The target was an AAA domain-containing protein from Streptomyces.

Target sequence: MPGTPTAFDELLRETLPRRPYVIVCDEAQQYRRENFEFLRKLWDTCDPKPAIVFVGGREAYETLESDPALASRIYIRLEILAMTEDEVLKAVPDSHPVWRGVDEALLKRVDDQYALGSFRKWVRVTKHVLKGMEYFKADKVDDRVVGWALKRC

Starting minibinder: DQYVEHMKEMLEHLAEFIDKKKAESGGKKPPVISVFVEIEEEDEEDLTEEEKKEEDQMLISFALSNVMLRLSQ

Here is the predicted structure of the unmutated complex.
């Protein structure tokens, strides 16, 4: 489990060689105090300073708050629960290219009938939509692909 | 592939946002951003390791897109 954030971090460094990089720490609830201490020291010694983004559930928030040295450095705290309908319509097309240009009515249908703003459910239906587009040889998501995908969820 | 390239574009936008915030703060305390995302437990299917990795990458992409949306408001 500790290896996933490191692999993602390496992708970031390859992508943004001349800019302050962003370190994404996934599954932050699994991090120990020594890991947080390492990240803090890394941040303190780097020039330019990287931004560090911690991602995780409610346990991750509690874990981060339990380390006062790190908690005092948190600049922005965002609590993101399930997406609202407005957020679905705006964020989903930017989350995966398959949804770009898709009618808002289709996005709303998926959300109303299944996903209800859930990130995991949106990922699950996206996987089925990709398979359905291949099966029907479609070049754009339509009602048929959506219906096919929803039946498999 | 196209999905990996899409992820790189999103990460570049996030990096630009952070650079902007650093400039606004005078550069003395670059932000550490904490994003608290409630992610449901994985429903079991017998997913291969490759399928799990692909799913995790998509989850990160959806979460980052929502973060960028909320930060732009």
């Amino acid at each position: 489990m500790p290896g996933t954030p490191t692999a993602f971090d390496e992708l970031l460094r390859e992508t943004l060689p001349r800019r302050p990089y962003v370190i994404v720490c996934d599954e932050a609830q699994q991090y120990r105090r020594e890991n947080f201490e390492f990240l803090r020291k890394l941040w303190d010694t780097c020039d330019p300073k990287p931004a560090i983004v911690f991602v995780g559930g409610r346990e991750a928030y509690e874990t981060l708050e339990s380390d006062p040295a790190l908690a005092s450095r948190i600049y922005i705290r965002l609590e993101i629960l399930a997406m609202t309908e407005d957020e679905v319509l705006k964020a989903v097309p930017d989350s995966h290219p398959v949804w770009r240009g898709v009618d808002e009515a289709l996005l709303k249908r998926v959300d109303d009938q299944y996903a209800l703003g859930s990130f995991r459910k949106w990922v699950r239906v996206t996987k089925h939509v990709l398979k359905g587009m291949e099966y029907f040889k479609a070049d754009k998501v339509d009602d048929r692909v959506v219906g096919w995908a929803l039946k498999r969820c | 592939d196209q999905y990996v390239e899409h992820m790189k574009e999103m990460l570049e936008h996030l990096a630009e946002f952070i650079d902007k915030k650093k400039a606004e703060s005078g550069g003395k305390k670059p932000p550490v951003i904490s994003v608290f995302v409630e992610i449901e437990e994985e429903d079991e299917e017998d997913l291969t390791e490759e399928e799990k990795k692909e799913e995790d990458q998509m989850l990160i992409s959806f979460a980052l897109s929502n973060v960028m949306l909320r930060l732009s408001q």

The structures and binding effects described here were computed, not measured.

## Mutant 1: H13R+I33V+N66M

The binder's H13, in helix 1, had no steady target contact. I33, in the strand, hydrogen-bonded to target I52 through the backbone and packed against I76, while N66, in helix 2, rested on target I80 and F119.

As far as binding went, the combination was predicted to be beneficial, and it became the baseline. R13 formed a salt bridge with target D94, V33 kept the I76 contact, and M66 added target M83, E87 and A91. Methionine plausibly suited this largely nonpolar patch better than asparagine, though its contribution was not isolated.

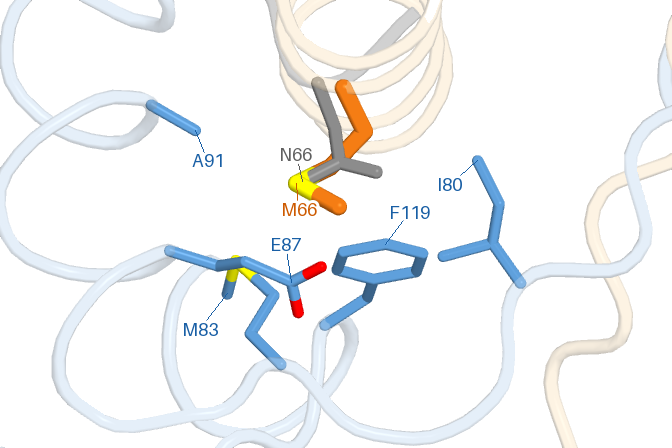
N66M with target I80, M83, E87, A91 and F119, with the old side chain gray, the new one orange and target residues blue. The close-ups each come from a single predicted structure, whose polar contacts are dashed; the description keeps to bonds found in a majority of the models.

## Mutant 2: S34T+E38P

In the binder's strand, S34 touched target I74 and paired with the I76 backbone. E38 formed a salt bridge with target R58, lay near the like-charged E79, touched L81 and paired with the I80 backbone.

Once mutated, the binder was expected to grip about as tightly as the baseline, which stayed in place. T34 paired with target I76 and L78. P38 packed against target I80 and L81, but lost the salt bridge and backbone hydrogen bond. Relief from repulsion by E79 may have offset those losses.

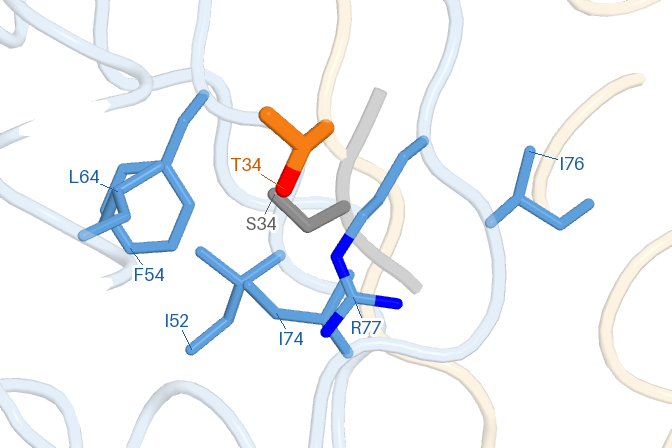
S34T with target I52, F54, L64, I74, I76 and R77.

## Mutant 3: H6I+V35I+D56N

The binder's H6, in helix 1, packed against target D94, S95 and P97 and hydrogen-bonded to D94 and R100. Strand residue V35 touched target V53 and L78. D56, in helix 2, formed a salt bridge with target R120 but sat near the acidic E27.

The mutant was predicted to bind equally well and was not kept. I6 lost the hydrogen bonds but packed against target H96 and P97, I35 added a backbone bond to target F54, and N56 only grazed target D26 and E27. Gains and losses may have cancelled.

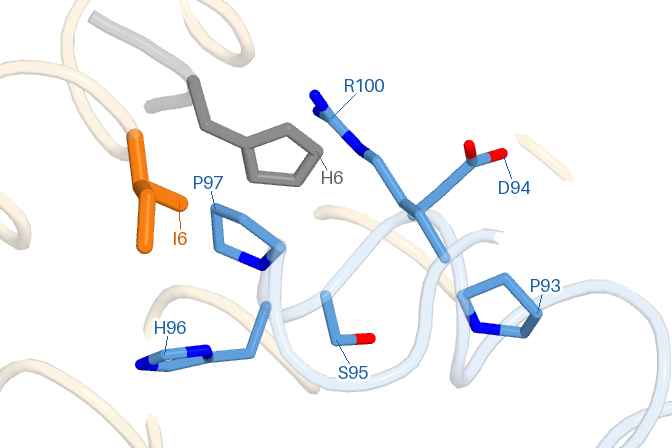
H6I with target P93, D94, S95, H96, P97 and R100.

## Mutant 4: I18L+A63I

The binder's I18, in helix 1, rested on target A51, and A63, in helix 2, scarcely reached target V55.

With these mutations, the modelled binder appeared to bind more tightly, and both were carried forward. L18 kept the A51 contact, while I63 packed against target V55 and F119. Binder A15 also gained contacts with target Y21 and V22. The larger side chain at 63 probably filled nonpolar space, although either mutation could have contributed.

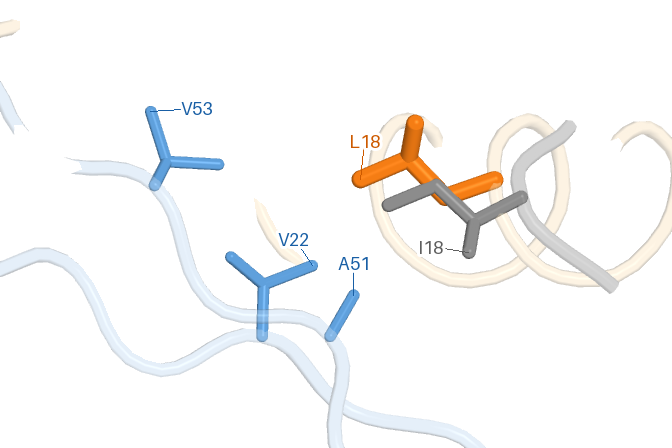
I18L with target V22, A51 and V53.

## Mutant 5: E55D

The binder's E55, in helix 2, lay against target V123 and K127 and formed a salt bridge with the lysine.

In terms of predicted binding, E55D was neither a gain nor a loss, and the baseline stood. D55 made the same contacts, suggesting that the flexible lysine could meet an acid of either length.

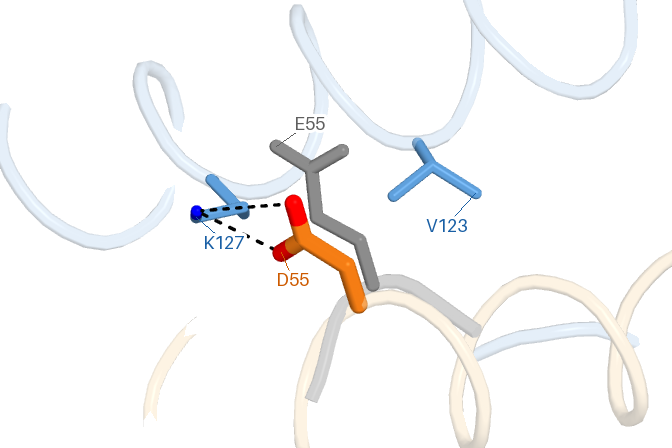
E55D with target V123 and K127.

## Mutant 6: R13Y+V32E+V67W

The binder's R13 formed a salt bridge with target D94. V32, in the strand, packed against target W43, F54 and I74 and paired with the Y75 and I76 backbone. V67, in helix 2, touched target L78.

The computed effect on binding was severely detrimental, and the mutant was dropped. It could not be placed reliably on the target, so its contacts were unknown. A charge among nonpolar residues at 32, crowding by tryptophan at 67 and the loss of R13's charge were all possible causes.

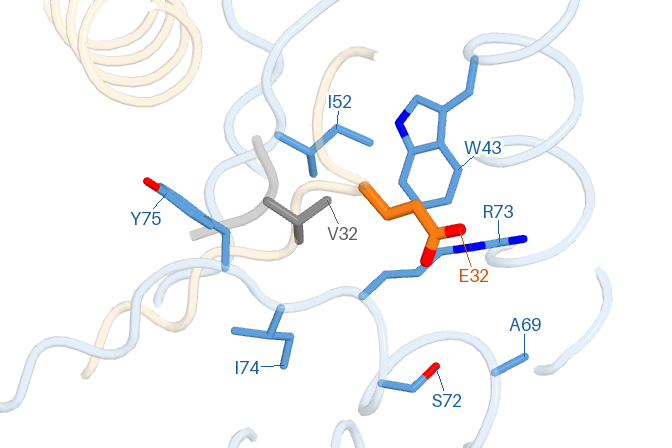
V32E, laid onto the baseline's pose, with target W43, I52, A69, S72, R73, I74 and Y75.

## Mutant 7: V35I+M58Y

The binder's V35 paired with the backbone of target F54 and G56 and touched L78 and I80. M58, in helix 2, packed against target H96, V123, T126 and K127.

The mutated binder was predicted to grip more loosely than the baseline, which was retained. I35 gained target V53 but lost the G56 bond, Y58 lost target T126, and binder A15 lost its contacts with target P20, Y21 and V22. V35I had been tolerated in mutant 3, hinting that the rigid tyrosine fitted poorly, but the other mutations and baseline differed there.

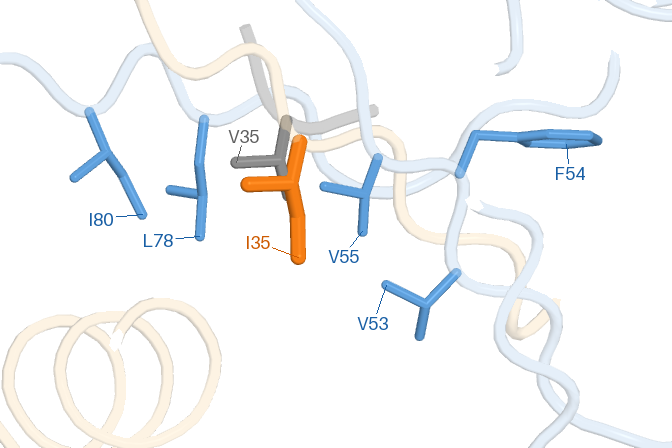
V35I with target V53, F54, V55, L78 and I80.

## Mutant 8: L11Q+S65A

The binder's L11, in helix 1, only brushed target V22 and V24. S65, in helix 2, sat against target A91, D94 and S95 and hydrogen-bonded to the A91 backbone.

With both changes, the binder was expected to bind equally well, so the baseline remained. Q11 was as marginal as the leucine, and A65 kept the packing without the hydrogen bond. The serine hydroxyl therefore seemed dispensable.

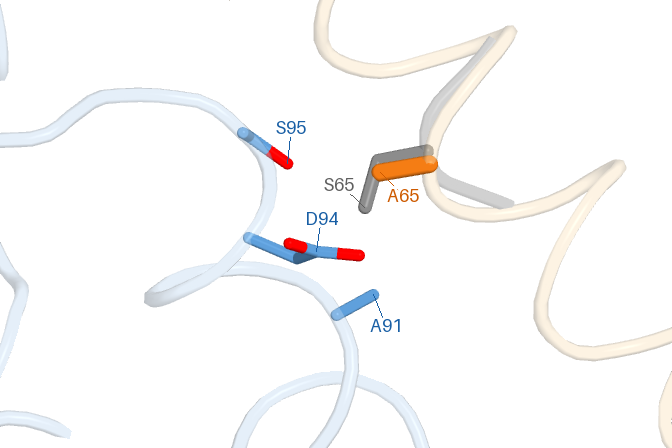
S65A with target A91, D94 and S95.

## Mutant 9: V32I+D56R

The binder's V32 lay against target W43, F54 and I74, and D56 formed a salt bridge with target R120.

In the model, this pair appeared to tighten binding, and it became the baseline. I32 kept the backbone pairing and packed against target I52, F54, R73 and I74. R56 formed salt bridges with target D26 and E27, despite lying near the like-charged R120. The neutral N56 of mutant 3 had hardly reached those acids, so a long, positive side chain may have suited them better. The extra packing at 32 could also have helped.

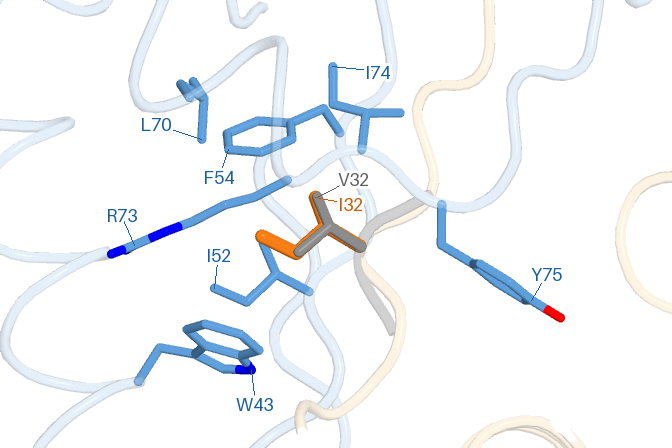
V32I with target W43, I52, F54, L70, R73, I74 and Y75.

## Mutant 10: E55D+S61I

In the binder's helix 2, E55 now only skirted target R120, V123 and K127, while S61 hydrogen-bonded to the backbone of target S95.

For predicted binding, the pair was neither an advance nor a setback, and it was not adopted. D55 formed a salt bridge with target K127, and I61 traded the hydrogen bond for packing against S95. Weakened helix 1 contacts may have offset any gain.

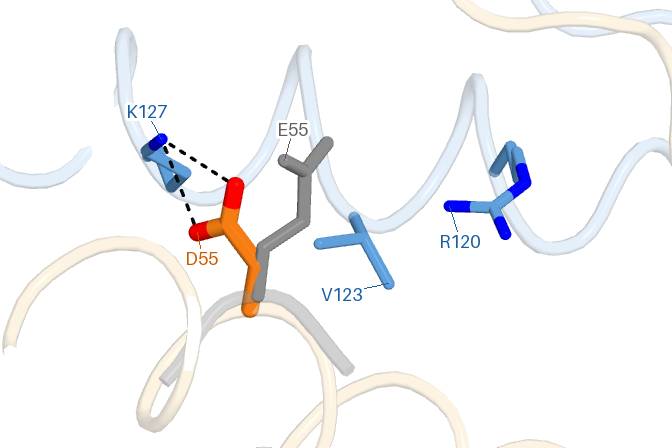
E55D with target R120, V123 and K127.

## Mutant 11: S65P

The binder's S65 packed against target A91, D94 and S95, with hydrogen bonds to A91 and S95.

As far as computed binding went, S65P was beneficial, and it joined the baseline. P65 kept the packing and lost the hydrogen bonds. Elsewhere, binder Y3 reached target P97, and binder K29 touched target K49 and formed a salt bridge with D44. The local contacts did not explain the gain. Proline usually disrupts helices, but here it may have reshaped helix 2 favorably, as the alanine of mutant 8 would not have.

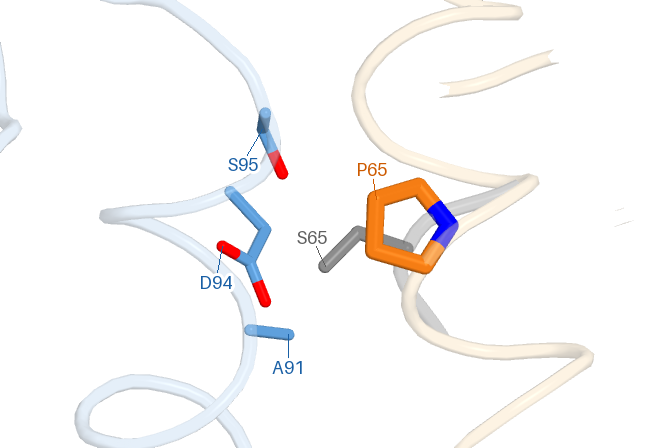
S65P with target A91, D94 and S95.

## Mutant 12: H6N+R70K

The binder's H6 packed along target D94 through P97 and hydrogen-bonded to D94, S95 and R100. R70, in helix 2, touched target L78 and I80, hydrogen-bonded to the A82 backbone and formed a salt bridge with E87.

Once these mutations were made, the modelled grip was looser than the baseline's, and both were discarded. N6 kept the D94 and R100 bonds but packed only against P97. K70 kept L78 and the salt bridge but lost I80 and A82. Both smaller side chains covered less of the target, which probably cost binding.

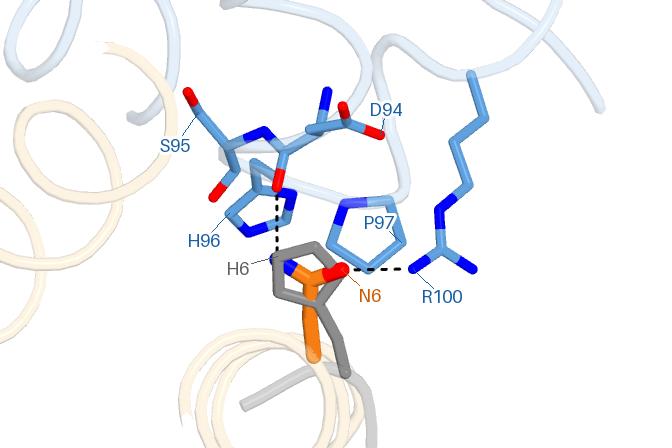
H6N with target D94, S95, H96, P97 and R100.

## Mutant 13: Y3K+V35S

The binder's Y3, early in helix 1, rested on target H96 and P97. V35 packed against target V55 and I80 and paired with the F54 and G56 backbone.

The mutant was predicted to bind far worse and was set aside. K3 made no lasting contact, and S35 hydrogen-bonded to target F54 but lost the packing and the G56 bond. Both sites likely needed nonpolar surface, though their effects could not be separated.

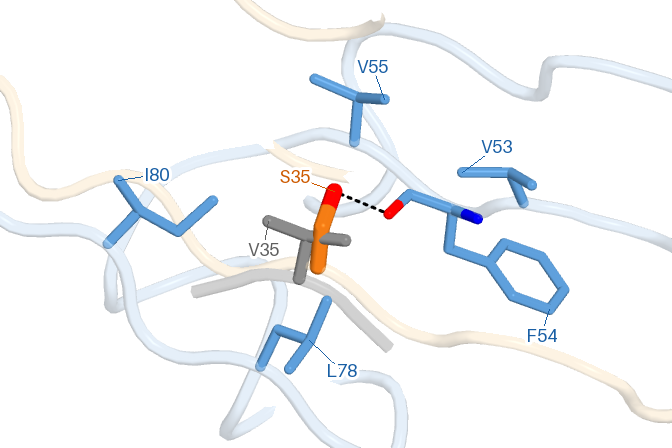
V35S with target V53, F54, V55, L78 and I80.

## Mutant 14: H6N+M7L

In the binder's helix 1, H6 lay along target D94 through P97, and M7 touched target F8.

With this pair, the computed binding appeared much weaker, and the baseline was kept. N6 retained the hydrogen bonds but packed only against P97, and L7 lost F8. Hydrogen bonds apparently could not stand in for histidine's packing, and branched leucine may have lacked methionine's reach.

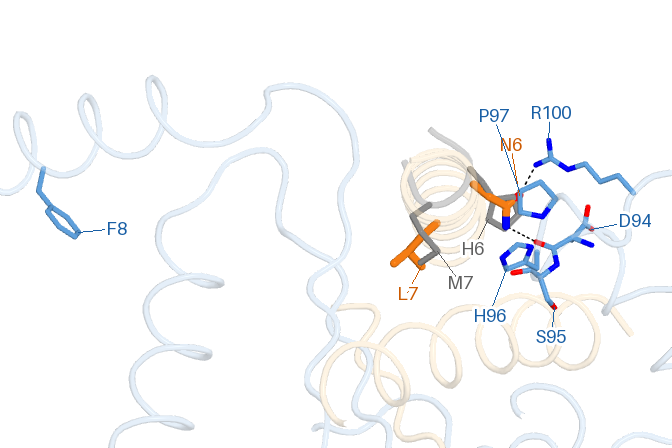
H6N+M7L with target F8, D94, S95, H96, P97 and R100.

## Mutant 15: M10A

The binder's M10, in helix 1, made only glancing contact with target D94 and S95.

In terms of predicted binding, M10A was a large step backward and was not kept. A10 had no steady target contact, and binder Y3, S25 and K29 lost packing against target P97, Y75 and W43, respectively. Methionine's slight direct contact did not account for so large a drop. It may instead have supported the binder's fold or positioned helix 1.

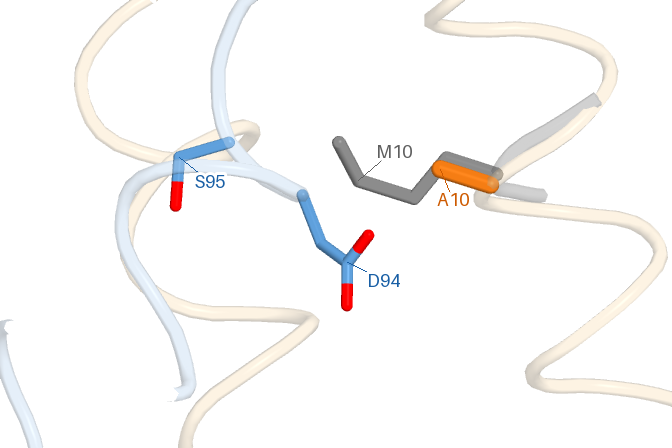
M10A with target D94 and S95.

## Mutant 16: M7L+E12K

The binder's M7 touched target F8, and E12, also in helix 1, formed a salt bridge with target R19.

The pair was computed to be detrimental to binding, leaving the baseline unchanged. Neither L7 nor K12 held a target contact. The loss of F8 echoed mutant 14, and a positive lysine was probably a poor partner for R19.

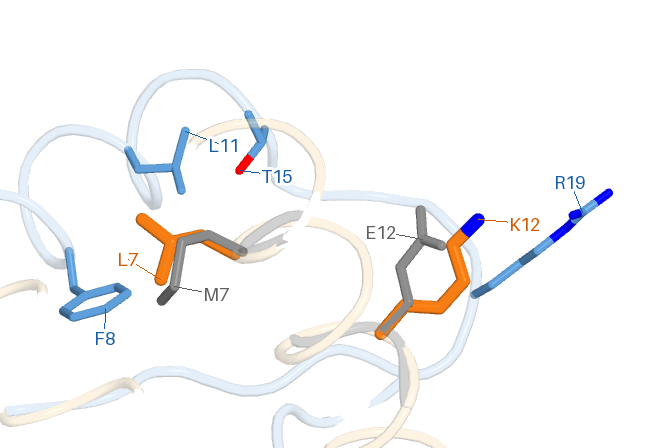
M7L+E12K with target F8, L11, T15 and R19.

## Mutant 17: H6N+S25E+V67I

The binder's H6 packed along target D94 through P97, S25 in helix 1 touched target Y75, and V67 touched target L78.

This mutant was expected to grip more loosely than the baseline and was not adopted. N6 again packed only against P97, E25 added a hydrogen bond to Y75, and I67 merely brushed target V53, L78 and I80. Every mutant containing H6N fared worse, whereas the one with I6, which packed against H96 as well as P97, held level. That pointed to lost packing at 6, although H6N was never tested alone.

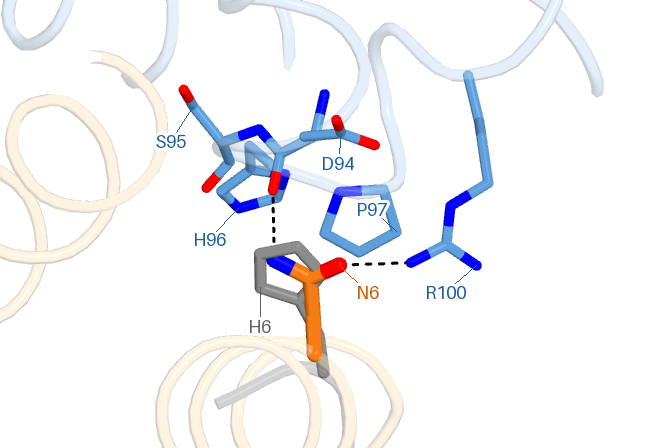
H6N with target D94, S95, H96, P97 and R100.

## What the predictions favored

The best design was mutant 11, which carried H13R+I18L+V32I+I33V+D56R+A63I+S65P+N66M. It had a confidently modelled interface and was predicted to bind far better than the starting binder.

Final sequence: DQYVEHMKEMLERLAEFLDKKKAESGGKKPPIVSVFVEIEEEDEEDLTEEEKKEERQMLISFILPMVMLRLSQ

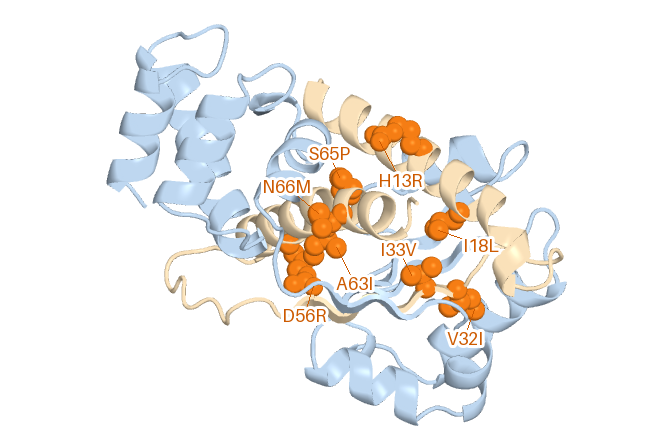
The final complex, with the target pale blue, the binder pale orange and side chains that differ from the start as orange spheres.

The predictions favored a binder strand at 32–37 that paired with two target strands, around F54 and I76–I80, with nonpolar, beta-branched side chains at 32, 33 and 35. In helix 2, they favored hydrophobic residues at binder 58, 59, 62, 63 and 66 over the target surface around I80, F119 and V123, along with proline at 65. Favored charges complemented the target: binder R56 faced D26 and E27, R70 faced E87, E12 faced R19, and either acid at 55 could meet K127. In helix 1, the models preferred Y3 and H6 against target H96 and P97, M7 against target F8, and methionine at 10 despite its scant contact.

The clearest change to avoid was M10A. The predictions also disfavored combinations that put asparagine at 6, leucine at 7, a charge at 3 or 32, lysine at 12 or 70, serine at 35, or aromatic bulk at 58 or 67, although none of these was tested on its own.